Q: The target is phosphoglycolate phosphatase from Burkholderiaceae: MPSPLPTPPREGRALISDCDGVLVDSEAIAERIVIDRLEALWQIEGVHDAIRPLLGMRTAVVLTEAAAALGRVISEEQIHSIREEIRARAGEAPQIPGAVEALQALPLLLACASNSDLDYVERVVARLGLDACFGGRLFTGDRVAQPKPAPDVYLAASRELRVPPAGCAVIEDSVTGARAALAAGMTVLGFTGSAHHPGERRAALREIGVHVTFERMSELPGLVERWLGDEFGVASEAGERAGSAA

The starting nanobody, numbered sequentially along its chain, is: DVQLVESGGGLVQPGGSLRLSCAASGFIFSVAIMGWFRQAPGKEREFIGAIGGSGAYAFYAVSVKGRFTISRDNSKNTLYLQMNSLRPEDTAVYYCAAFPQTSQDPSDLNKYWGQGTLVTVSS

Folding the sequences together gives this model.
């Protein structure tokens, strides 16, 4: 077992969670909307099976490629309408299995960092019963100068938590978010369990320098322990540390 | 108005066991991270371990892992430390600490400590 030095806040460690793809499965609700709308538009069944290889791509790409594959037509107005419905219904996203349990069990200072607006993140956190765990430490895209992949939201979290970036670990599911966390000088725990193609997501995250990936939230406490034992290279902010960095 | 009161310290022979308790009040116990620390004479305070709000997971310092177990009873607002296979080097004043995650003041995140309970491991 790893040799953690578990963190009260003064020992310079914190865990920052992404929201979409980590706390809630935003792609699941988007997928359901796409399937329902296309089946209604084209008056067919079986759209899910037909678009399975496309799932995980950008919504506009899924819609245009599905139309081509099925010999159907979709207008830009219909694409826009579907994207608007996805945006409007994002708050219905189901929770990621095991995420709430893992975060509530960790003896570590927690924060959430997202490209989404504060109102959205507050609703997600409250719906999942995580508002006490995060304690209002929500860092969002509408409150920083530049969204992910810029490091702004993660650097804001580091400052408010009074934990240097080298003492922060991040749970991220996306290449965009992982780039932001790496640019901030933080350790990234790449979650692939919400991806339609976990192997491809794992490869993409590892290509940009994410040192560890995991598929189930039940693995998270053990990964945090390994991180606290410096298995992923935690460096001091002062730069005089001889130890590893992520 | 946060209060942490440790109890259960005392004299025990090497190889023995002891259970410490920490009664907590003045904050929402069930969501707070709770921890144990100790300070031996002439030494700096040493982290022993911490447990998350749900009680499902605890982290331990290498020096005590496998011998000490942290638990909590959220219905009684009480934190526990079970110490087994005690050694003379475990002699210290043991402190309970609370890290209420609901606090927005960063200075509150690490200032809540009990007064400590003395554990002496000696023949």
């Amino acid at each position: 077992m790893p040799s953690p030095l578990p963190t009260p806040p003064r020992e310079g460690r914190a865990l920052i969670s992404d929201c979409d793809g980590v706390l809630v499965d935003s792609e699941a609700i988007a997928e359901r909307i796409v399937i329902d709308r296309l089946e209604a538009l084209w008056q067919i069944e079986g759209v899910h099976d037909a678009i399975r290889p496309l799932l995980g791509m950008r919504t506009a790409v899924v819609l245009t490629e599905a139309a081509a594959a099925l010999g159907r037509v979709i207008s830009e107005e219909q694409i826009h309408s579907i994207r608007e419905e996805i945006r409007a219904r994002a708050g219905e996203a189901p929770q990621i299995p095991g995420a709430v349990e893992a975060l509530q069990a960790l003896p570590l200072l927690l924060a959430c960092a997202s490209n989404s607006d504060l109102d959205y993140v507050e609703r997600v956190v409250a719906r999942l019963g995580l508002d006490a765990c995060f304690g209002g430490r929500l860092f969002t895209g509408d409150r920083v100068a530049q969204p992910k992949p810029a490091p702004d939201v993660y650097l804001a979290a580091s400052r408010e938590l009074r934990v240097p970036p080298a003492g922060c670990a991040v749970i991220e599911d996306s290449v965009t978010g992982a780039r932001a966390a790496l640019a901030a000088g933080m350790t990234v725990l790449g979650f692939t369990g919400s991806a339609h193609h976990p192997g491809e997501r794992r490869a993409a995250l590892r290509e940009i320098g994410v040192h560890v990936t995991f598929e189930r939230m039940s693995e998270l406490p053990g990964l945090v322990e390994r991180w606290l034992g410096d298995e992923f290279g935690v460096a001091s902010e002062a730069g005089e540390r001889a130890g590893s960095a992520a | 108005d946060v209060q942490l009161v440790e109890s259960g310290g005392g004299l025990v022979q090497p190889g023995g066991s002891l259970r410490l308790s920490c009664a907590a009040s003045g904050f929402i116990f069930s969501v707070a991270i709770m921890g144990w620390f100790r300070q031996a004479p002439g030494k700096e305070r040493e982290f022993i371990g911490a447990i998350g709000g749900s009680g499902a997971y605890a982290f331990y310092a290498v020096s005590v892992k496998g011998r000490f177990t942290i638990s909590r009873d959220n219905s009684k607002n009480t934190l526990y430390l079970q110490m087994n296979s005690l050694r003379p080097e475990d002699t210290a004043v043991y402190y309970c600490a609370a890290f209420p995650q609901t606090s927005q003041d960063p200075s509150d995140l690490n200032k809540y400590w009990g007064q400590g309970t003395l554990v002496t491991v000696s023949s």

All structures and binding effects here are computed predictions, with no experimental measurements behind them.

In the first step, would swapping the binder's Ser54 to Trp be preferred for engaging the target?

A: No, the starting design is predicted to bind far better and remains the baseline. Ser54, in CDR2, rests against the target's Gln104, and their backbones share a hydrogen bond. With Trp, no reliable binding pose emerges, perhaps because the large ring cannot fit where serine does.

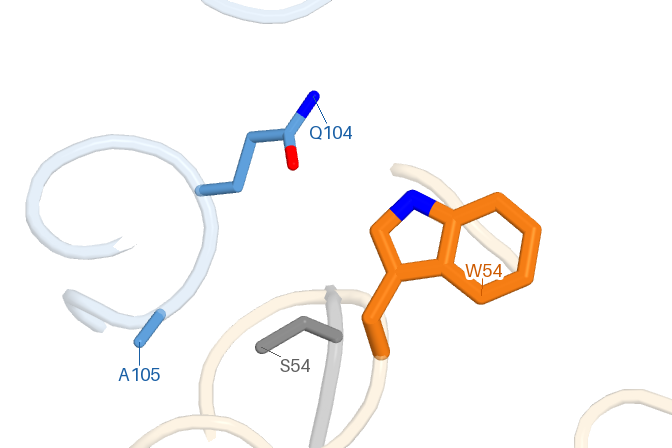
Ser54 to Trp is overlaid on the earlier pose near target Gln104 and Ala105, with the old side chain gray, the new one orange and target residues blue. Throughout, dashed lines are the polar contacts of just the one model drawn; the description keeps to bonds found in a majority of the models.

Q: Does combining Val31 to Ala, Gly52 to Ala and Ser54 to Thr improve binding?

A: No, predicted binding is far worse, and the binder cannot be placed with confidence. In the baseline, Val31 in CDR1 leans on the target's Ala132, while Gly52 in CDR2 skims the stretch from Gln104 to Pro107. Lost packing or crowding at 52 and 54 could be responsible, but the swaps cannot be separated.

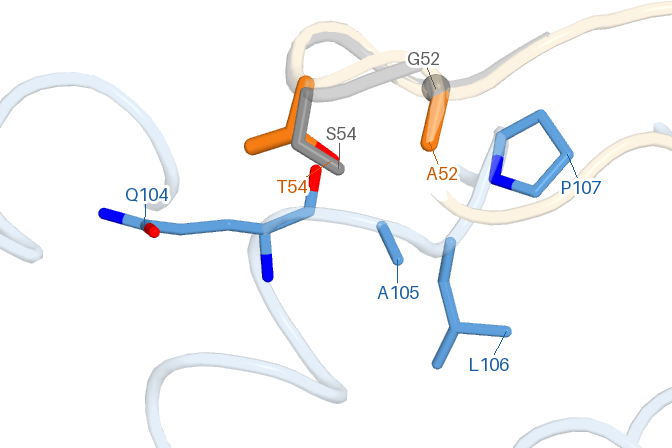
Gly52 to Ala and Ser54 to Thr are overlaid on the earlier pose beside target Gln104 through Pro107.

Q: Is Gly53 to Gln favourable or unfavourable?

A: It is predicted to be strongly favourable and becomes the baseline. This CDR2 position keeps its backbone hydrogen bond to the target's Gln104 and now also packs against that residue. The side chain probably fills space that glycine leaves empty.

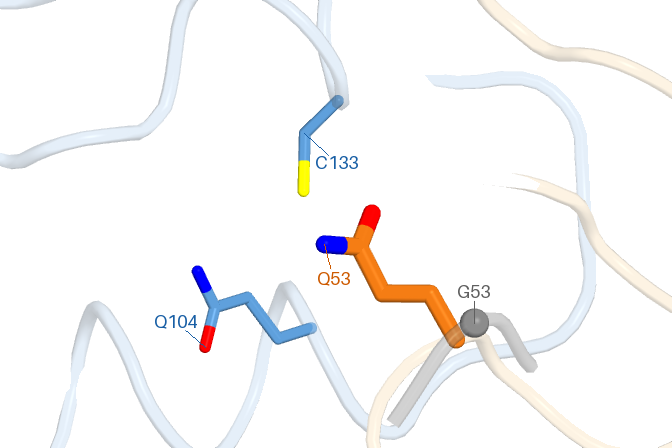
Gly53 to Gln is shown with target Gln104 and Cys133.

Q: What consequence does Ser107 to Lys have for binding?

A: Essentially none is predicted, so the baseline stays. The binder's Ser107, in CDR3, has no consistent partner. Lysine reaches the target's Arg162, and the binder's Leu109 gains contact with target Arg10. Added contact need not help, and here it brings two positive side chains together.

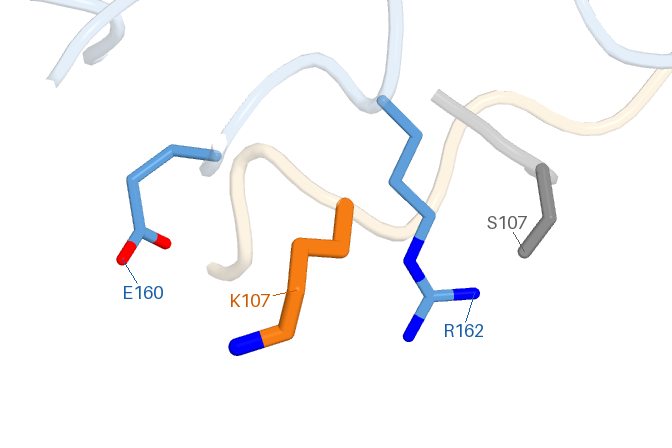
Ser107 to Lys is shown near target Glu160 and Arg162, with the old binder overlaid on the new pose.

Q: Would Phe59 to Leu be preferred over the baseline?

A: Yes, it is predicted to bind better and is carried forward. Phe59, in CDR2, lies against the target's Pro107, Val224, Glu225 and Leu228, whereas leucine keeps only Pro107 and Glu225. The smaller hydrophobic side chain may fit more comfortably, though the contacts alone do not explain the gain.

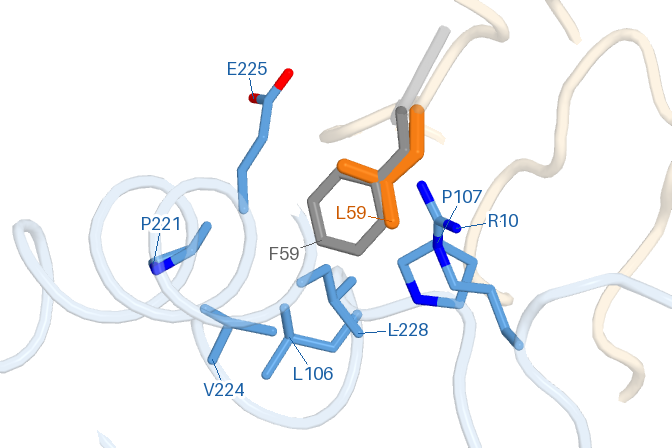
Phe59 to Leu is shown with target residues including Pro107, Val224, Glu225 and Leu228.

Q: Does Ser107 to Lys improve binding on this new baseline?

A: No, it is computed to be roughly neutral and is left out. Serine and lysine both merely graze the target's Arg162 here.

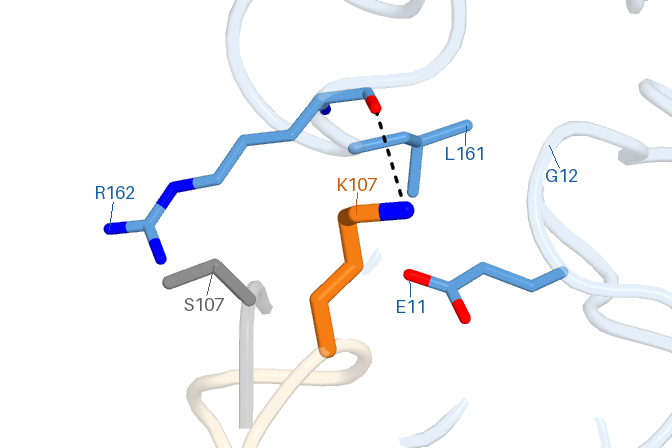
Ser107 to Lys is shown near target Leu161 and Arg162, with the old binder overlaid on the new pose.

Q: Is Asp108 to Ile favourable or unfavourable?

A: Neither; it looks neutral in the predictions, and the baseline holds. Neither side chain at this CDR3 position keeps in touch with the target, which may be why trading a charge for a hydrophobic group matters so little.

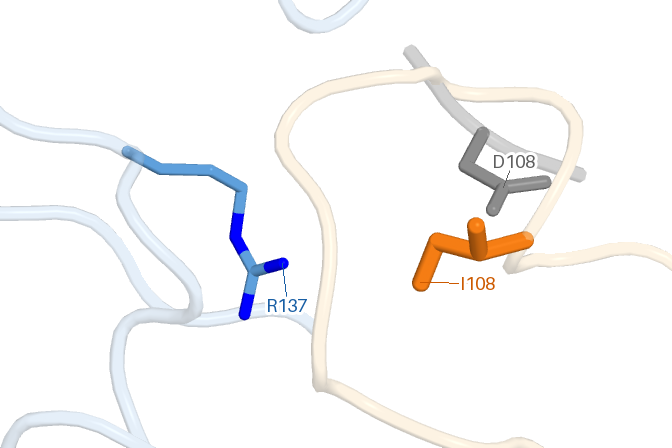
Asp108 to Ile is shown with target Arg137.

Q: What happens to binding when Gln53 to Leu, Ser107 to Lys and Asp108 to Ile come in one step?

A: Predicted binding becomes stronger, and all three enter the baseline. Leu53 retains the backbone bond to the target's Gln104, but its packing shifts from that residue to Ala132 and Cys133, suitably nonpolar partners. Lys107 now lies against the target's Glu160 and forms a salt bridge with it, while Ile108 still has no lasting contact.

The swaps at 107 and 108 are each neutral alone, which points toward Leu53. However, leucine is not tested alone and the salt bridge appears only in the combination, so the credit stays with the set.

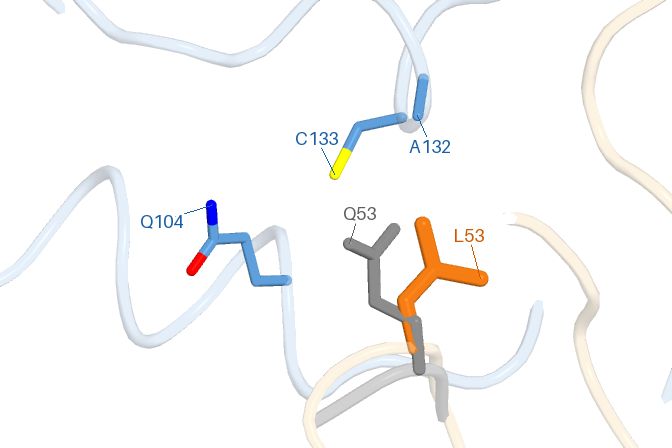
Gln53 to Leu is shown with target Gln104, Ala132 and Cys133.

Q: Would a variant with Ile51 to Thr, Gly52 to Met and Leu53 to Thr be preferred?

A: No, the baseline is expected to bind far better, and the variant finds no convincing pose. In the baseline's CDR2, Ile51 only brushes the target's Pro107, Gly52 lies along Gln104 to Pro107, and Leu53 covers Ala132 and Cys133. Crowding by methionine or lost hydrophobic packing is plausible, but neither is isolated.

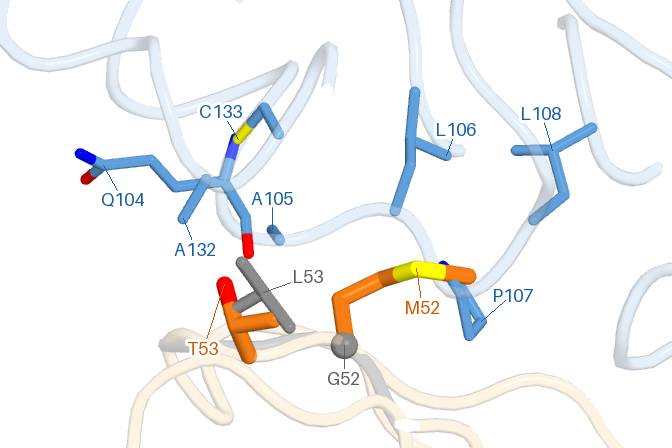
Gly52 to Met and Leu53 to Thr are overlaid on the earlier pose near target Gln104 through Leu108, Ala132 and Cys133.

Q: Does combining Ile33 to Tyr, Tyr57 to Val and Lys111 to Ile improve binding?

A: No, it makes modelled binding far worse and leaves the pose uncertain. In the baseline, which stands, Ile33 in CDR1 sits on the target's Pro107 and Leu108. Tyr57 in CDR2 meets Ala105 and Pro221 and hydrogen-bonds to Glu225, while Lys111 in CDR3 hardly reaches Leu5. Tyrosine may be too bulky at 33, and valine lacks Tyr57's reach and hydroxyl, but each swap's share is unknown.

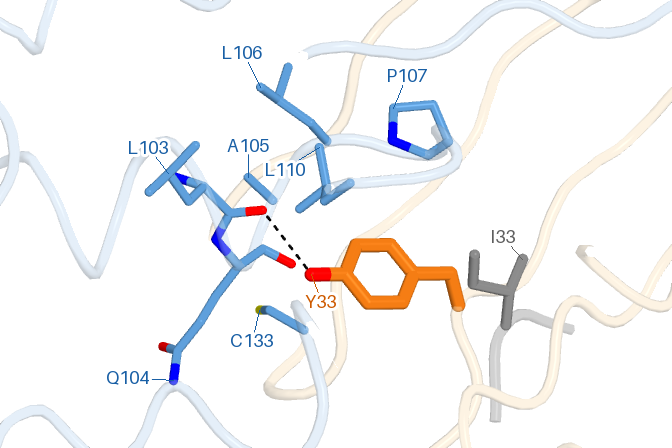
Ile33 to Tyr is shown with target residues including Leu106, Pro107 and Cys133.

Q: Is Leu53 to Asp favourable or unfavourable?

A: It is predicted to be strongly unfavourable, so leucine stays. No dependable pose remains. Aspartate would put a charge against the target's Ala132 and Cys133, where shedding water probably costs more than it does for leucine or uncharged glutamine.

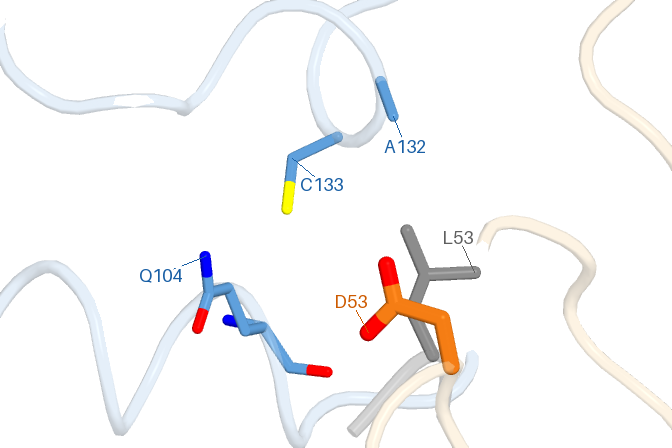
Leu53 to Asp is overlaid on the earlier pose beside target Gln104, Ala132 and Cys133.

Q: What consequence does Ser54 to Ala have?

A: Computed binding becomes far weaker, and the swap is dropped. In this baseline, Ser54 nestles against the target's Gln104 and hydrogen-bonds to its backbone through both its own backbone and its hydroxyl. Alanine loses both bonds and keeps only a glancing contact. Taken with the Trp result, this suggests that both small size and the hydroxyl matter.

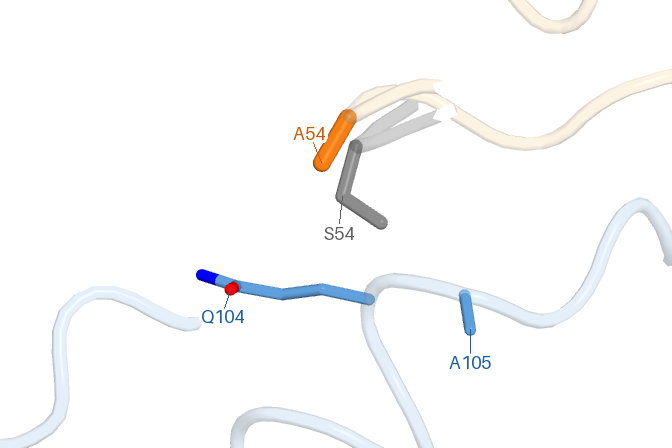
Ser54 to Ala is shown with target Gln104 and Ala105.

Q: Would Leu59 to Asn be preferred over the baseline?

A: No, the baseline is predicted to bind far better. Leu59 rests on the target's Pro107 and Glu225, whereas the asparagine variant has no trustworthy placement. Asparagine is close to leucine in size but polar, and phenylalanine also supports a pose, so hydrophobic character seems important here.

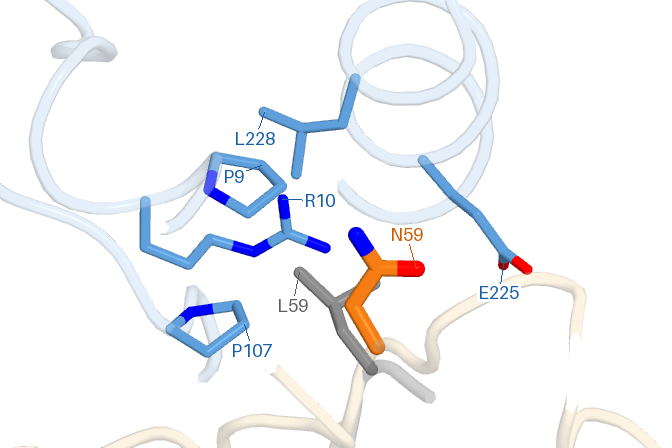
Leu59 to Asn is shown with target residues including Pro107, Glu225 and Leu228.

Q: Does a step with Gly52 to Val, Thr102 to His and Lys111 to Val improve binding?

A: No, predicted binding is far worse, with no clear pose, and the baseline is kept. There, Thr102 in CDR3 touches the target's Ala132, Lys111 grazes Leu5, and Gly52 skirts Gln104 to Pro107. Every variant with a side chain at 52 fares badly, suggesting little room, although each also carries other swaps.

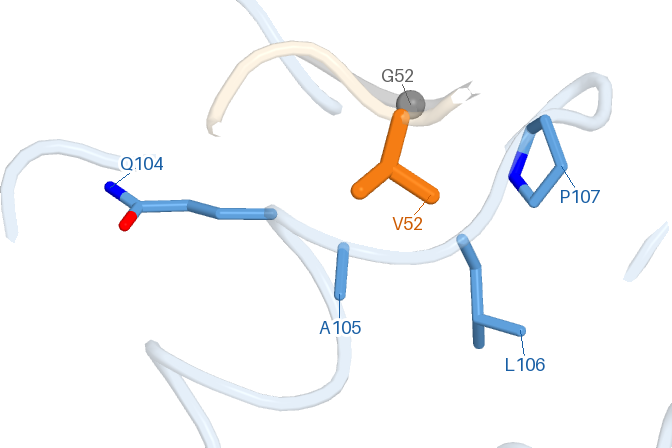
Gly52 to Val is overlaid on the earlier pose beside target Gln104 through Pro107.

Q: Which design ranks highest overall?

A: The one carrying Gly53 to Leu, Phe59 to Leu, Ser107 to Lys and Asp108 to Ile, which is predicted to bind far better than the start: DVQLVESGGGLVQPGGSLRLSCAASGFIFSVAIMGWFRQAPGKEREFIGAIGLSGAYALYAVSVKGRFTISRDNSKNTLYLQMNSLRPEDTAVYYCAAFPQTSQDPKILNKYWGQGTLVTVSS

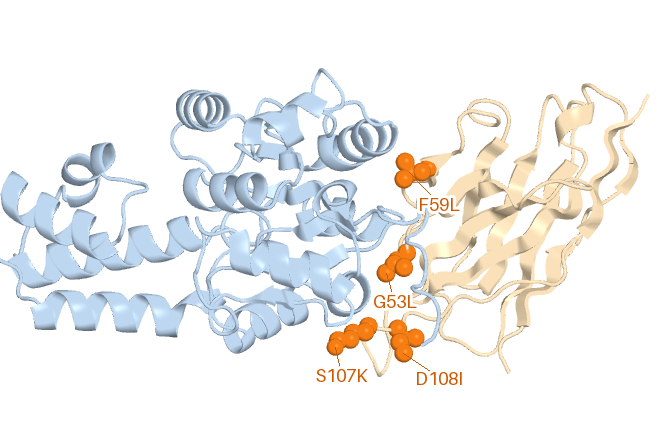
The final complex shows the target in pale blue and the binder in pale orange, with side chains that differ from the start as orange spheres.

Q: What does this target want from a binder?

A: The predictions favour a CDR2 whose backbone bonds to the target's Gln104 at positions 53 and 54. They prefer an uncharged side chain that packs at 53, such as leucine or glutamine, serine at 54, and leucine at 59 against target Pro107. Glycine is the cautious choice at 52.

Around this core, the modelled binder sets Val31, Ile33, Phe47, Ala50, Phe99 and Thr102 against nonpolar target residues. Its Tyr57 and Lys65 engage target Glu225, Gln101 bonds to Arg137, and Lys107 pairs with Glu160, though none of these has a demonstrated individual benefit.

The predictions argue against aspartate at 53, tryptophan or alanine at 54 and asparagine at 59, and against assuming that more contacts mean a better fit.